Substitutions in a nanobody designed against POP5

The target is ribonuclease P/MRP protein subunit POP5 from Reduviidae, possibly a single domain of it: MVRFKNRYVAVEVKPEKSSKDFKKLSGKELSRQILCVVSRLHGEFGLAAVRHGFSVSYCNEITHIAIIRVRHGPHKIVTSSFPAITSLGNVQAKINTLYVGGTLHQCYKMILKHQKESLLKLLPSIKEEERLFFEEEFLNLGGFLTKKQRDK

The starting nanobody is: QVQLVETGGGLVQAGGSLRLSCAASGNISDFIIMGWYRQAPGKQRELVAAISSNGRTRYADSVQGRFTISRDNAKNAVYLQMNSLTPEDTAVYFCNAYRYSYYYPLGLVAYWGQGTQVTVSS

Predicted structure:
Amino acid sequence: MVRFKNRYVAVEVKPEKSSKDFKKLSGKELSRQILCVVSRLHGEFGLAAVRHGFSVSYCNEITHIAIIRVRHGPHKIVTSSFPAITSLGNVQAKINTLYVGGTLHQCYKMILKHQKESLLKLLPSIKEEERLFFEEEFLNLGGFLTKKQRDK
Amino acid sequence: QVQLVETGGGLVQAGGSLRLSCAASGNISDFIIMGWYRQAPGKQRELVAAISSNGRTRYADSVQGRFTISRDNAKNAVYLQMNSLTPEDTAVYFCNAYRYSYYYPLGLVAYWGQGTQVTVSS
Repeated sequence: MVRFKNRYVAVEVKPEKSSKDFKKLSGKELSRQILCVVSRLHGEFGLAAVRHGFSVSYCNEITHIAIIRVRHGPHKIVTSSFPAITSLGNVQAKINTLYVGGTLHQCYKMILKHQKESLLKLLPSIKEEERLFFEEEFLNLGGFLTKKQRDK
Repeated sequence: QVQLVETGGGLVQAGGSLRLSCAASGNISDFIIMGWYRQAPGKQRELVAAISSNGRTRYADSVQGRFTISRDNAKNAVYLQMNSLTPEDTAVYFCNAYRYSYYYPLGLVAYWGQGTQVTVSS
């Protein structure tokens, strides 16, 4: 049943270079801004299509990575609205789609892949067990899917 | 623009102790991990010790139990206490720090000090 499927949209929020007003990412503020822009671009019908089943399932305040749950189909309305979003609160920022998956696990794997690639570029050659310490701290493995951060 | 400056290196007899200090010139509250690496002549740079923003530590096997890393966020500094030194500890010691990029939060940025020489004589 296609209408019962969800899509999980992994995004990053990129503040403008050298922003003095850089703030922790708020999932509530992100949700509000997305729905506001969807309403402006796609009207009441677009908003209604998106609103049911919409949530910010994961929002990392520090890395500015979020995962947005949306019904399959209407998720395209959400992602197509991102170019029209130029600020979040009082901070100039852009939303980039990193991945669209059918599960949180798929999004988790993709986020880890991107962060591991960045980590490997910066670390000197080190033993694998030492690298695991860096991976845990940089990737926030214990907090990515914690009950505090997950939307059930 | 962050600069890391190491102090406390020098010449010491085997069995002795040294304390290295690394002072940051800027705000280090954003650093996820700070640490120490070392490089002996003709060898690759290797991890000595690392400390996260929440105080978790990791040591190379060769220094475990002899070296202690600590972090003072109020002073924007990291320290390495080195005890029971042996000639095998002779190297240039580098302070470093890592944070998320402001322009690509999936990305990381590393800062490195210039290094301080530690020489352990027999």

The site is largely helical, with a hydrophobic patch (target Leu122, Leu123, Phe133, Phe134 and Phe138) bordered by glutamates. All three of the binder's complementarity-determining regions (CDRs) and part of its framework meet it. Residues are numbered sequentially along each chain, not by an antibody scheme. All structures and binding outcomes here are computer predictions, not measurements. Each mutant is made from, and compared with, the best design so far.

1. Y103E replaces a CDR3 tyrosine that has no stable contact with the target. The mutant ranks higher and is carried forward. Glu103 makes no stable contact either, although binder Ala50 gains target Phe134 and binder Arg58 gains target Glu129. Attraction to nearby target lysines may help, but the contacts offer no clear explanation.

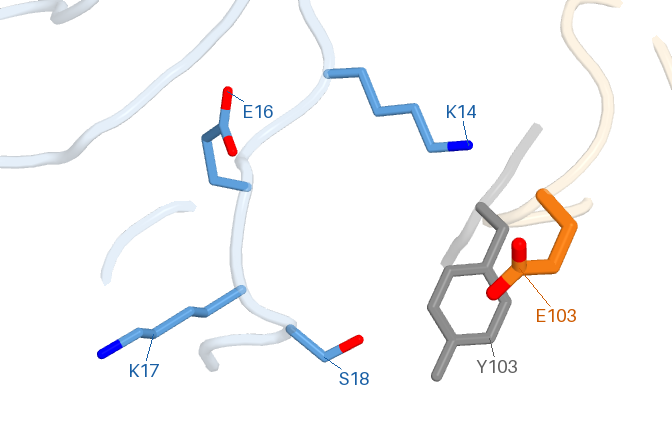
Y103E near target Lys14, Glu16, Lys17 and Ser18, with the old side chain gray, the new one orange and target residues blue. Throughout, dashed lines are the polar contacts of just the one model drawn; some don't hold up in repeat predictions, and the text doesn't count them.

2. P105W changes a CDR3 proline, also without a lasting contact. The substitution is predicted to be strongly deleterious, and no reliable binding pose emerges. Tryptophan may be too bulky, or the loop may need proline's rigidity.

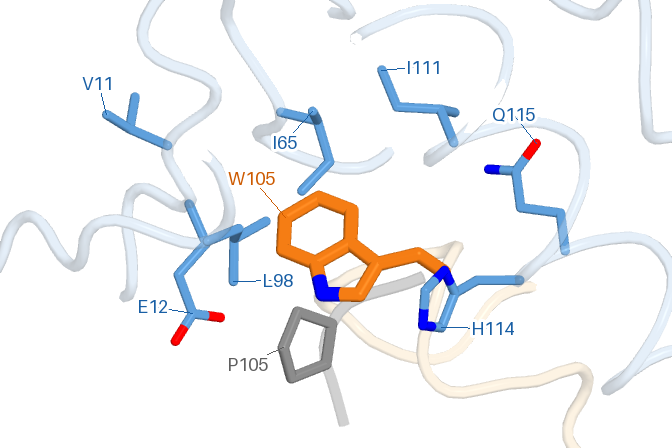
P105W overlaid on the earlier pose, near target Glu12, Ile65, Leu98 and His114.

3. N54R/A110G alters CDR2 Asn54, which grazes target Glu137, and CDR3 Ala110, which rests against target Leu122. This mutant ranks lower. Arg54 forms a salt bridge with Glu137, while Gly110 nearly loses Leu122. An exposed ion pair may not repay the lost packing and added flexibility.

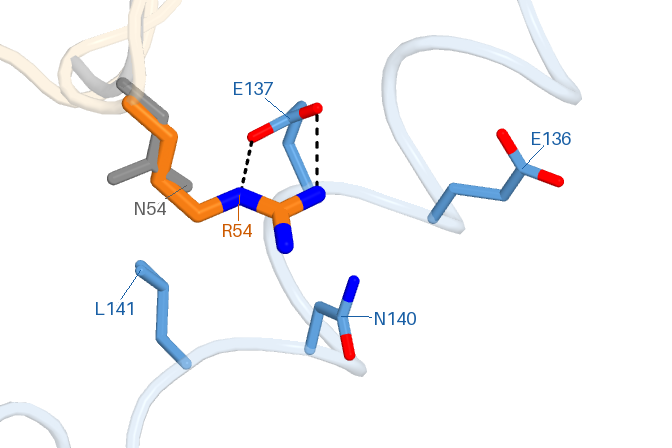
N54R beside target Glu136, Glu137 and Asn140.

4. In R58F/G107E, the outgoing CDR2 arginine lies against target Phe133 and Glu129, forming a salt bridge with the latter; the CDR3 glycine has no persistent partner. The pair is predicted to be strongly beneficial and is kept. Phe58 covers Glu129, Glu130 and Phe133, and Glu107 brushes target Ser118. Binder Pro105 gains target Ile65, while binder Leu47 and Ala50 lose target Phe134. Aromatic packing plausibly outweighs the salt bridge, though either substitution could be responsible.

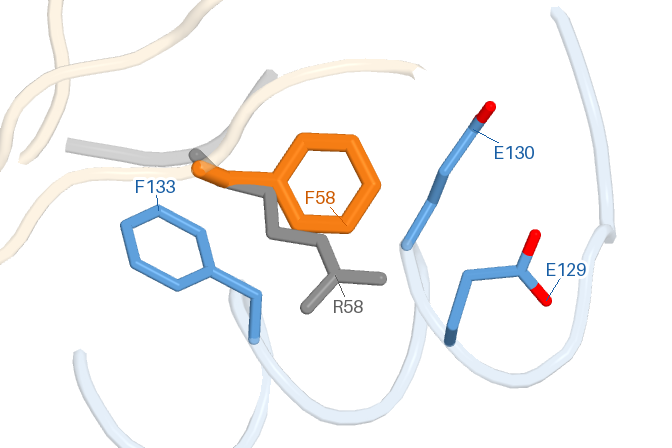
R58F with target Glu129, Glu130 and Phe133.

5. Y98I changes the CDR3 residue seated among target Leu122, Leu123, Phe134 and Phe138. The mutant ranks far lower. Ile98 retains these contacts except Leu122. Hydrophobicity alone seems insufficient here; the patch probably needs the ring's reach and flat shape.

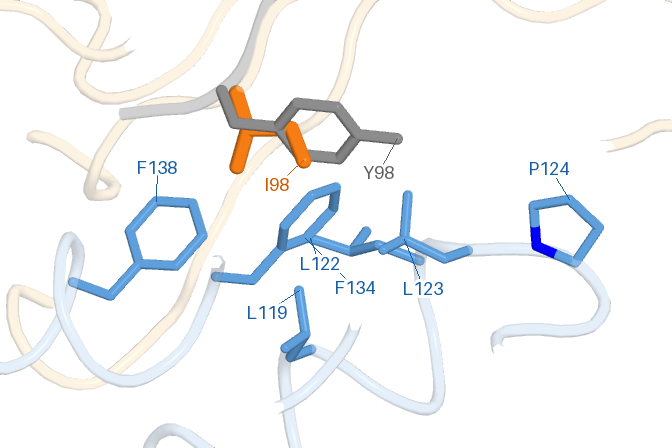
Y98I among target Leu122, Leu123, Phe134 and Phe138.

6. I33Y/R56K involves CDR1 Ile33, which touches target Phe133, Phe134, Glu137 and Phe138, and CDR2 Arg56, which lies along Phe133 and pairs with Glu137. The predicted effect is severely deleterious, leaving no dependable pose. Lysine preserves the charge, so crowding by Tyr33 is a reasonable suspect, but losing arginine's flat guanidinium group may also matter.

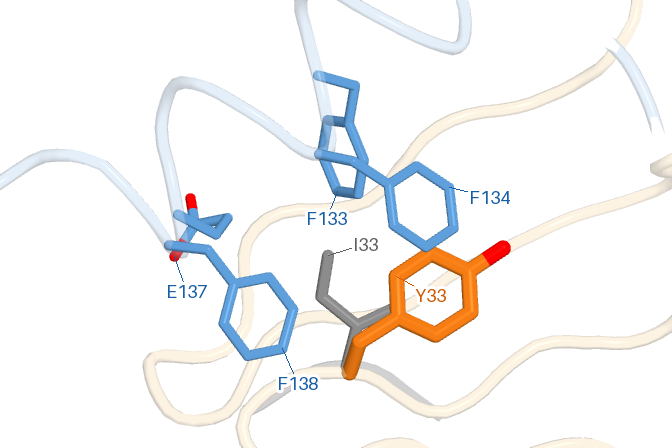
I33Y overlaid on the earlier pose, with target Phe133, Phe134, Glu137 and Phe138.

7. Y98K/Y100V removes two CDR3 rings: Tyr98 on the hydrophobic patch, and Tyr100, which contacts target Thr63 and Phe138 and hydrogen-bonds to the Phe138 backbone. The mutant ranks much lower. It adopts a different pose, with Lys98 touching target Phe134 and forming a salt bridge with Glu130, and Val100 against Leu122 and Phe138. The tyrosines probably help to fix the binder's orientation.

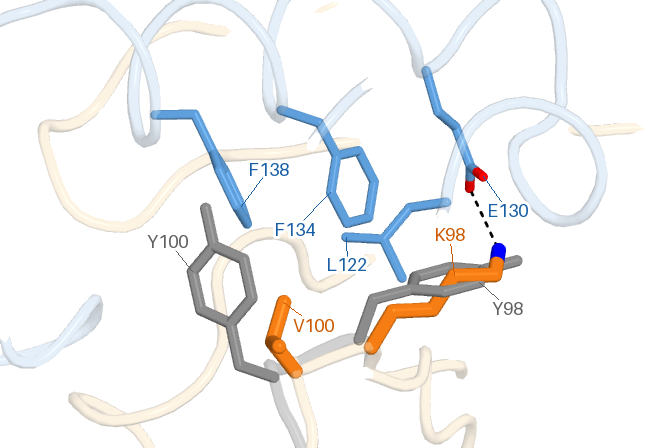
Y98K/Y100V with the old binder overlaid on the new pose, near target Leu122, Glu130, Phe134 and Phe138.

8. E103L/V109R changes two CDR3 residues that only skim the target, at Lys14 and Leu122 respectively. Together they are predicted to be strongly deleterious. Both new side chains remain peripheral, but binder Pro105 loses target Ile65 and binder Leu106 loses target Ile111. Making the loop more positive near the target's lysines may unsettle it.

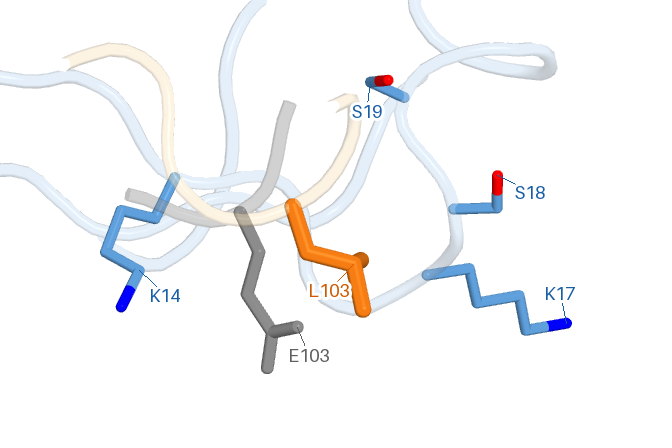
E103L near target Lys14, Lys17, Ser18 and Ser19.

9. I33V shortens the CDR1 side chain facing target Phe133, Phe134, Glu137 and Phe138. It is predicted to be neutral, and isoleucine stays. Val33 keeps the same partners, although binder Arg56 packs less against Glu137. A compact branched side chain appears sufficient.

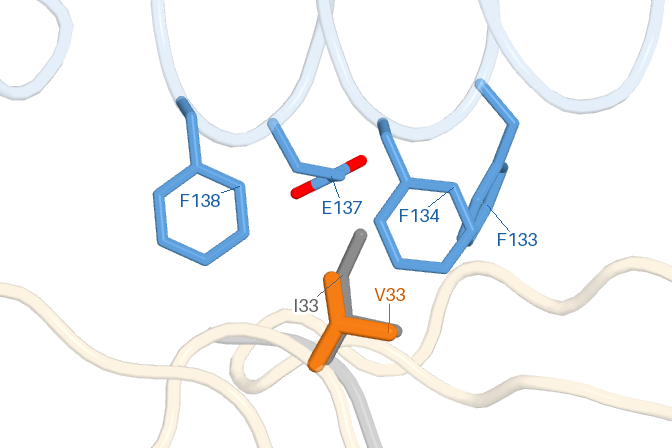
I33V against target Phe133, Phe134, Glu137 and Phe138.

10. Y104E/L108I pairs two CDR3 substitutions. Tyr104 now has no stable contact, whereas Leu108 touches target Leu119 and Phe138 and makes a backbone hydrogen bond to target Ser118. The mutant ranks higher and becomes the best design so far. Glu104 forms a salt bridge with target Lys14, despite the like charge of Glu12 nearby, and binder Pro105 also meets Lys14. Ile108 keeps leucine's contacts and adds target Gln115 and Leu122. Charge pairing and fuller packing may both contribute.

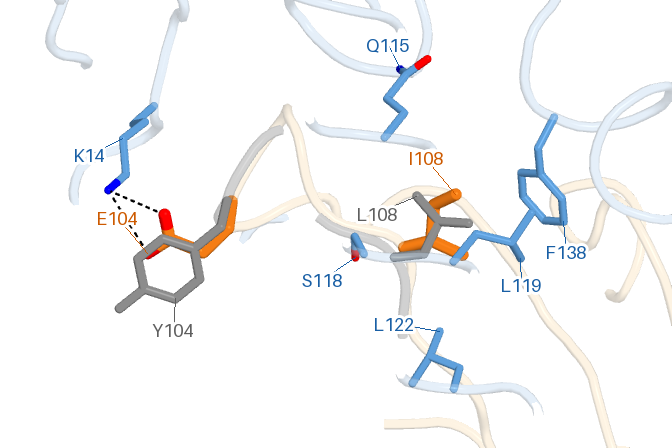
Y104E/L108I with target Lys14, Gln115, Ser118, Leu119, Leu122 and Phe138.

11. F58Y/I108L adds a hydroxyl to the CDR2 ring over target Glu129, Glu130 and Phe133, and restores leucine at the CDR3 position touching target Gln115, Leu119, Leu122 and Phe138. The combination is predicted to be deleterious. Tyr58 keeps the same neighbors, but Leu108 loses Leu122. This suggests that isoleucine fits better, without excluding a cost from the hydroxyl.

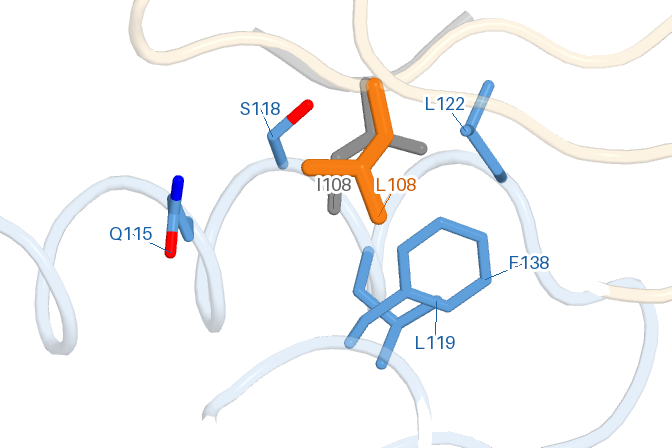
I108L with target Gln115, Ser118, Leu119, Leu122 and Phe138.

12. R56I/Y98R replaces the CDR2 arginine paired with target Glu137 and the CDR3 tyrosine on the hydrophobic patch. The mutant ranks far lower and cannot be placed with confidence. It presumably suffers both from losing a salt bridge and from putting a charge among nonpolar residues.

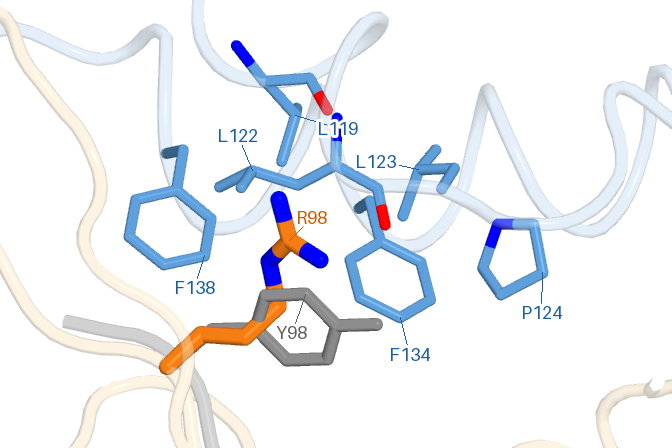
Y98R overlaid on the earlier pose, near target Leu122, Leu123, Phe134 and Phe138.

13. F58R/P105D exchanges CDR2 Phe58, over target Glu129, Glu130 and Phe133, and CDR3 Pro105, now against target Glu12, Lys14 and Ile65. A strongly deleterious effect is predicted. Arg58 loses Glu130. Asp105 forms a salt bridge with Lys14 and hydrogen bonds with target Asn96 and His114, but sits near Glu12, and binder Glu104 loses its own bridge. The new polar contacts may merely displace better ones.

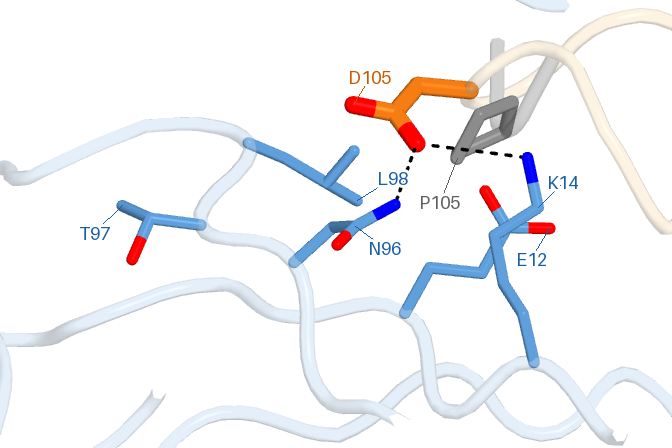
P105D with the old binder overlaid on the new pose, near target Glu12, Lys14, Asn96 and Leu98.

14. I108F/V109F enlarges two CDR3 residues, Ile108 between target Leu119, Leu122 and Phe138, and Val109 at the fringe of Leu122. This mutant ranks much lower. Phe108 additionally reaches target Thr63 but loses the hydrogen bond to Ser118, while Phe109 stays marginal. Binder Tyr100 loses its hold on Phe138, which suggests crowding by the added bulk.

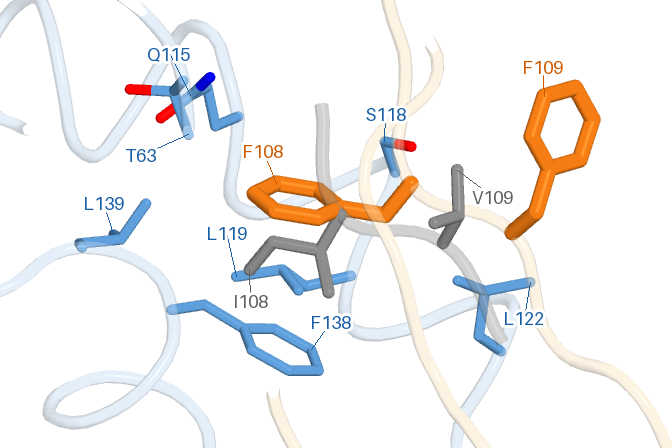
I108F/V109F near target Thr63, Ser118, Leu119, Leu122 and Phe138.

15. Y100K alone replaces the CDR3 ring that touches target Thr63 and Phe138 and bonds to the Phe138 backbone. It is predicted to be strongly deleterious. Lys100 abandons Phe138 for target Ile65 and a salt bridge with Glu12, and binder Glu104 loses target Lys14. The new ion pair appears a poor substitute for tyrosine's combined packing and hydrogen bonding.

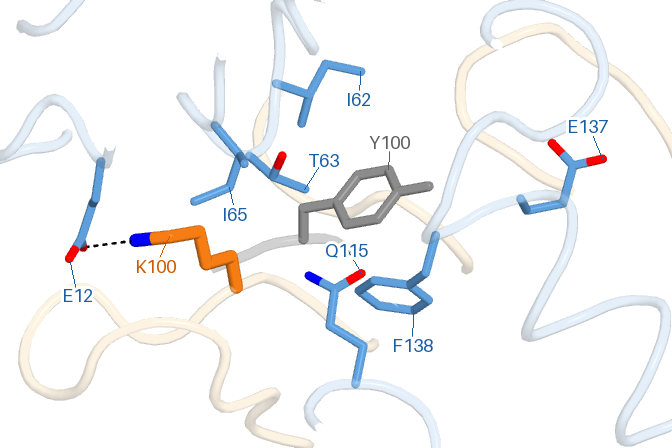
Y100K with target Glu12, Thr63, Ile65 and Phe138.

16. I33F/R56Y puts rings in place of CDR1 Ile33, beside the target's phenylalanines and Glu137, and CDR2 Arg56, which touches target Phe133 and pairs with Glu137. The mutant ranks far lower. Phe33 retains only Phe133 and Phe134, and Tyr56 scarcely reaches Phe133. Binder Tyr98 loses target Phe138, and Tyr100 its hydrogen bond, as though the larger residues lever this helix and the binder apart.

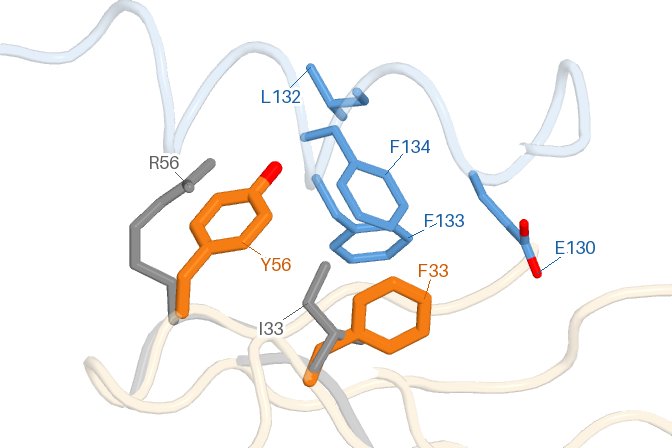
I33F/R56Y with the old binder overlaid on the new pose, near target Glu130, Phe133 and Phe134.

17. S52Y/Y98S changes CDR2 Ser52, next to target Glu137, and CDR3 Tyr98, on the hydrophobic patch. The prediction is strongly deleterious. In a shifted pose, Tyr52 meets target Phe133, Ser98 only grazes target Leu122, and binder Ile33 loses Glu137 and Phe138. A ring added elsewhere apparently cannot make up for the space vacated at position 98.

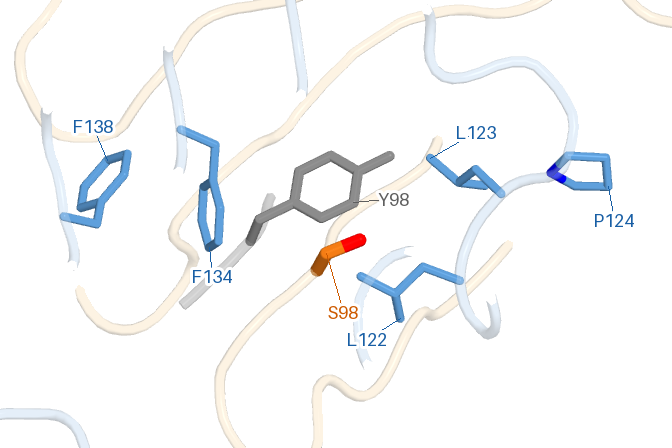
Y98S near target Leu122, Leu123, Phe134 and Phe138.

18. Y102F/L106T alters CDR3 Tyr102, which touches target Ser19, and Leu106, which nestles among target Ile65, Leu98, Ile111 and His114. The mutant ranks much lower. Phe102 has no lasting contact. Thr106 gains a backbone hydrogen bond with target Gln115 but loses Ile65 and Leu98. Underfilling this second hydrophobic pocket is a likely cause, though the missing tyrosine hydroxyl may contribute.

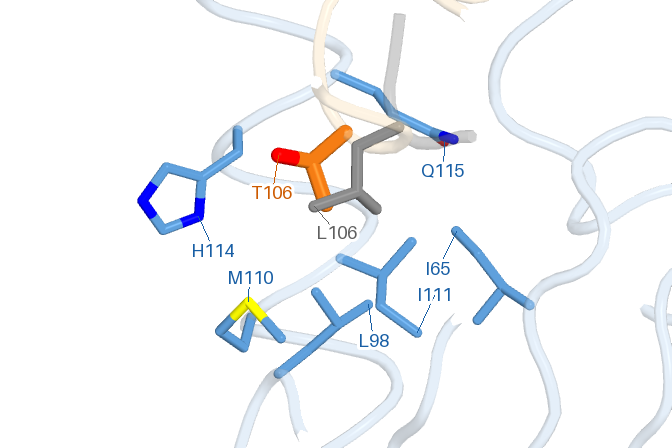
L106T among target Ile65, Leu98, Ile111, His114 and Gln115.

The best design overall is mutant 10, which carries R58F/Y103E/Y104E/G107E/L108I. It ranks far higher than the start, and its interface is predicted with confidence. Its sequence is: QVQLVETGGGLVQAGGSLRLSCAASGNISDFIIMGWYRQAPGKQRELVAAISSNGRTFYADSVQGRFTISRDNAKNAVYLQMNSLTPEDTAVYFCNAYRYSYEEPLEIVAYWGQGTQVTVSS

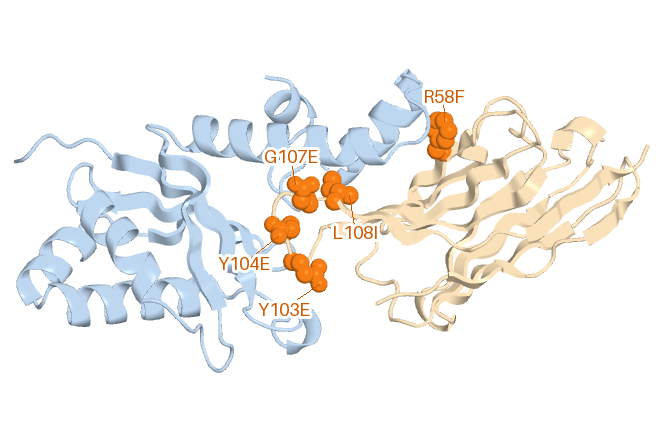
The final complex, with the target pale blue, the binder pale orange and side chains that differ from the start as orange spheres.

Against this target, the predictions favor close coverage of the patch from Leu119 to Phe138. In the binder, this means tyrosine at 98, tyrosine at 100 to bond to the target Phe138 backbone, and isoleucine or valine at 33. With less certainty, because they were changed alongside other residues, it also means phenylalanine at 58, isoleucine at 108, alanine at 110 and arginine at 56 to pair with target Glu137. Toward the target's strands, the predictions favor binder Pro105 and Leu106 against target Ile65, with glutamates at 103 and 104 near target Lys14 and at 107, which hydrogen-bonds to target Ser118 in the final model. They disfavor large rings at binder positions 33, 105 and 108, smaller or charged residues at 98 and 100, and salt bridges gained at the expense of hydrophobic packing.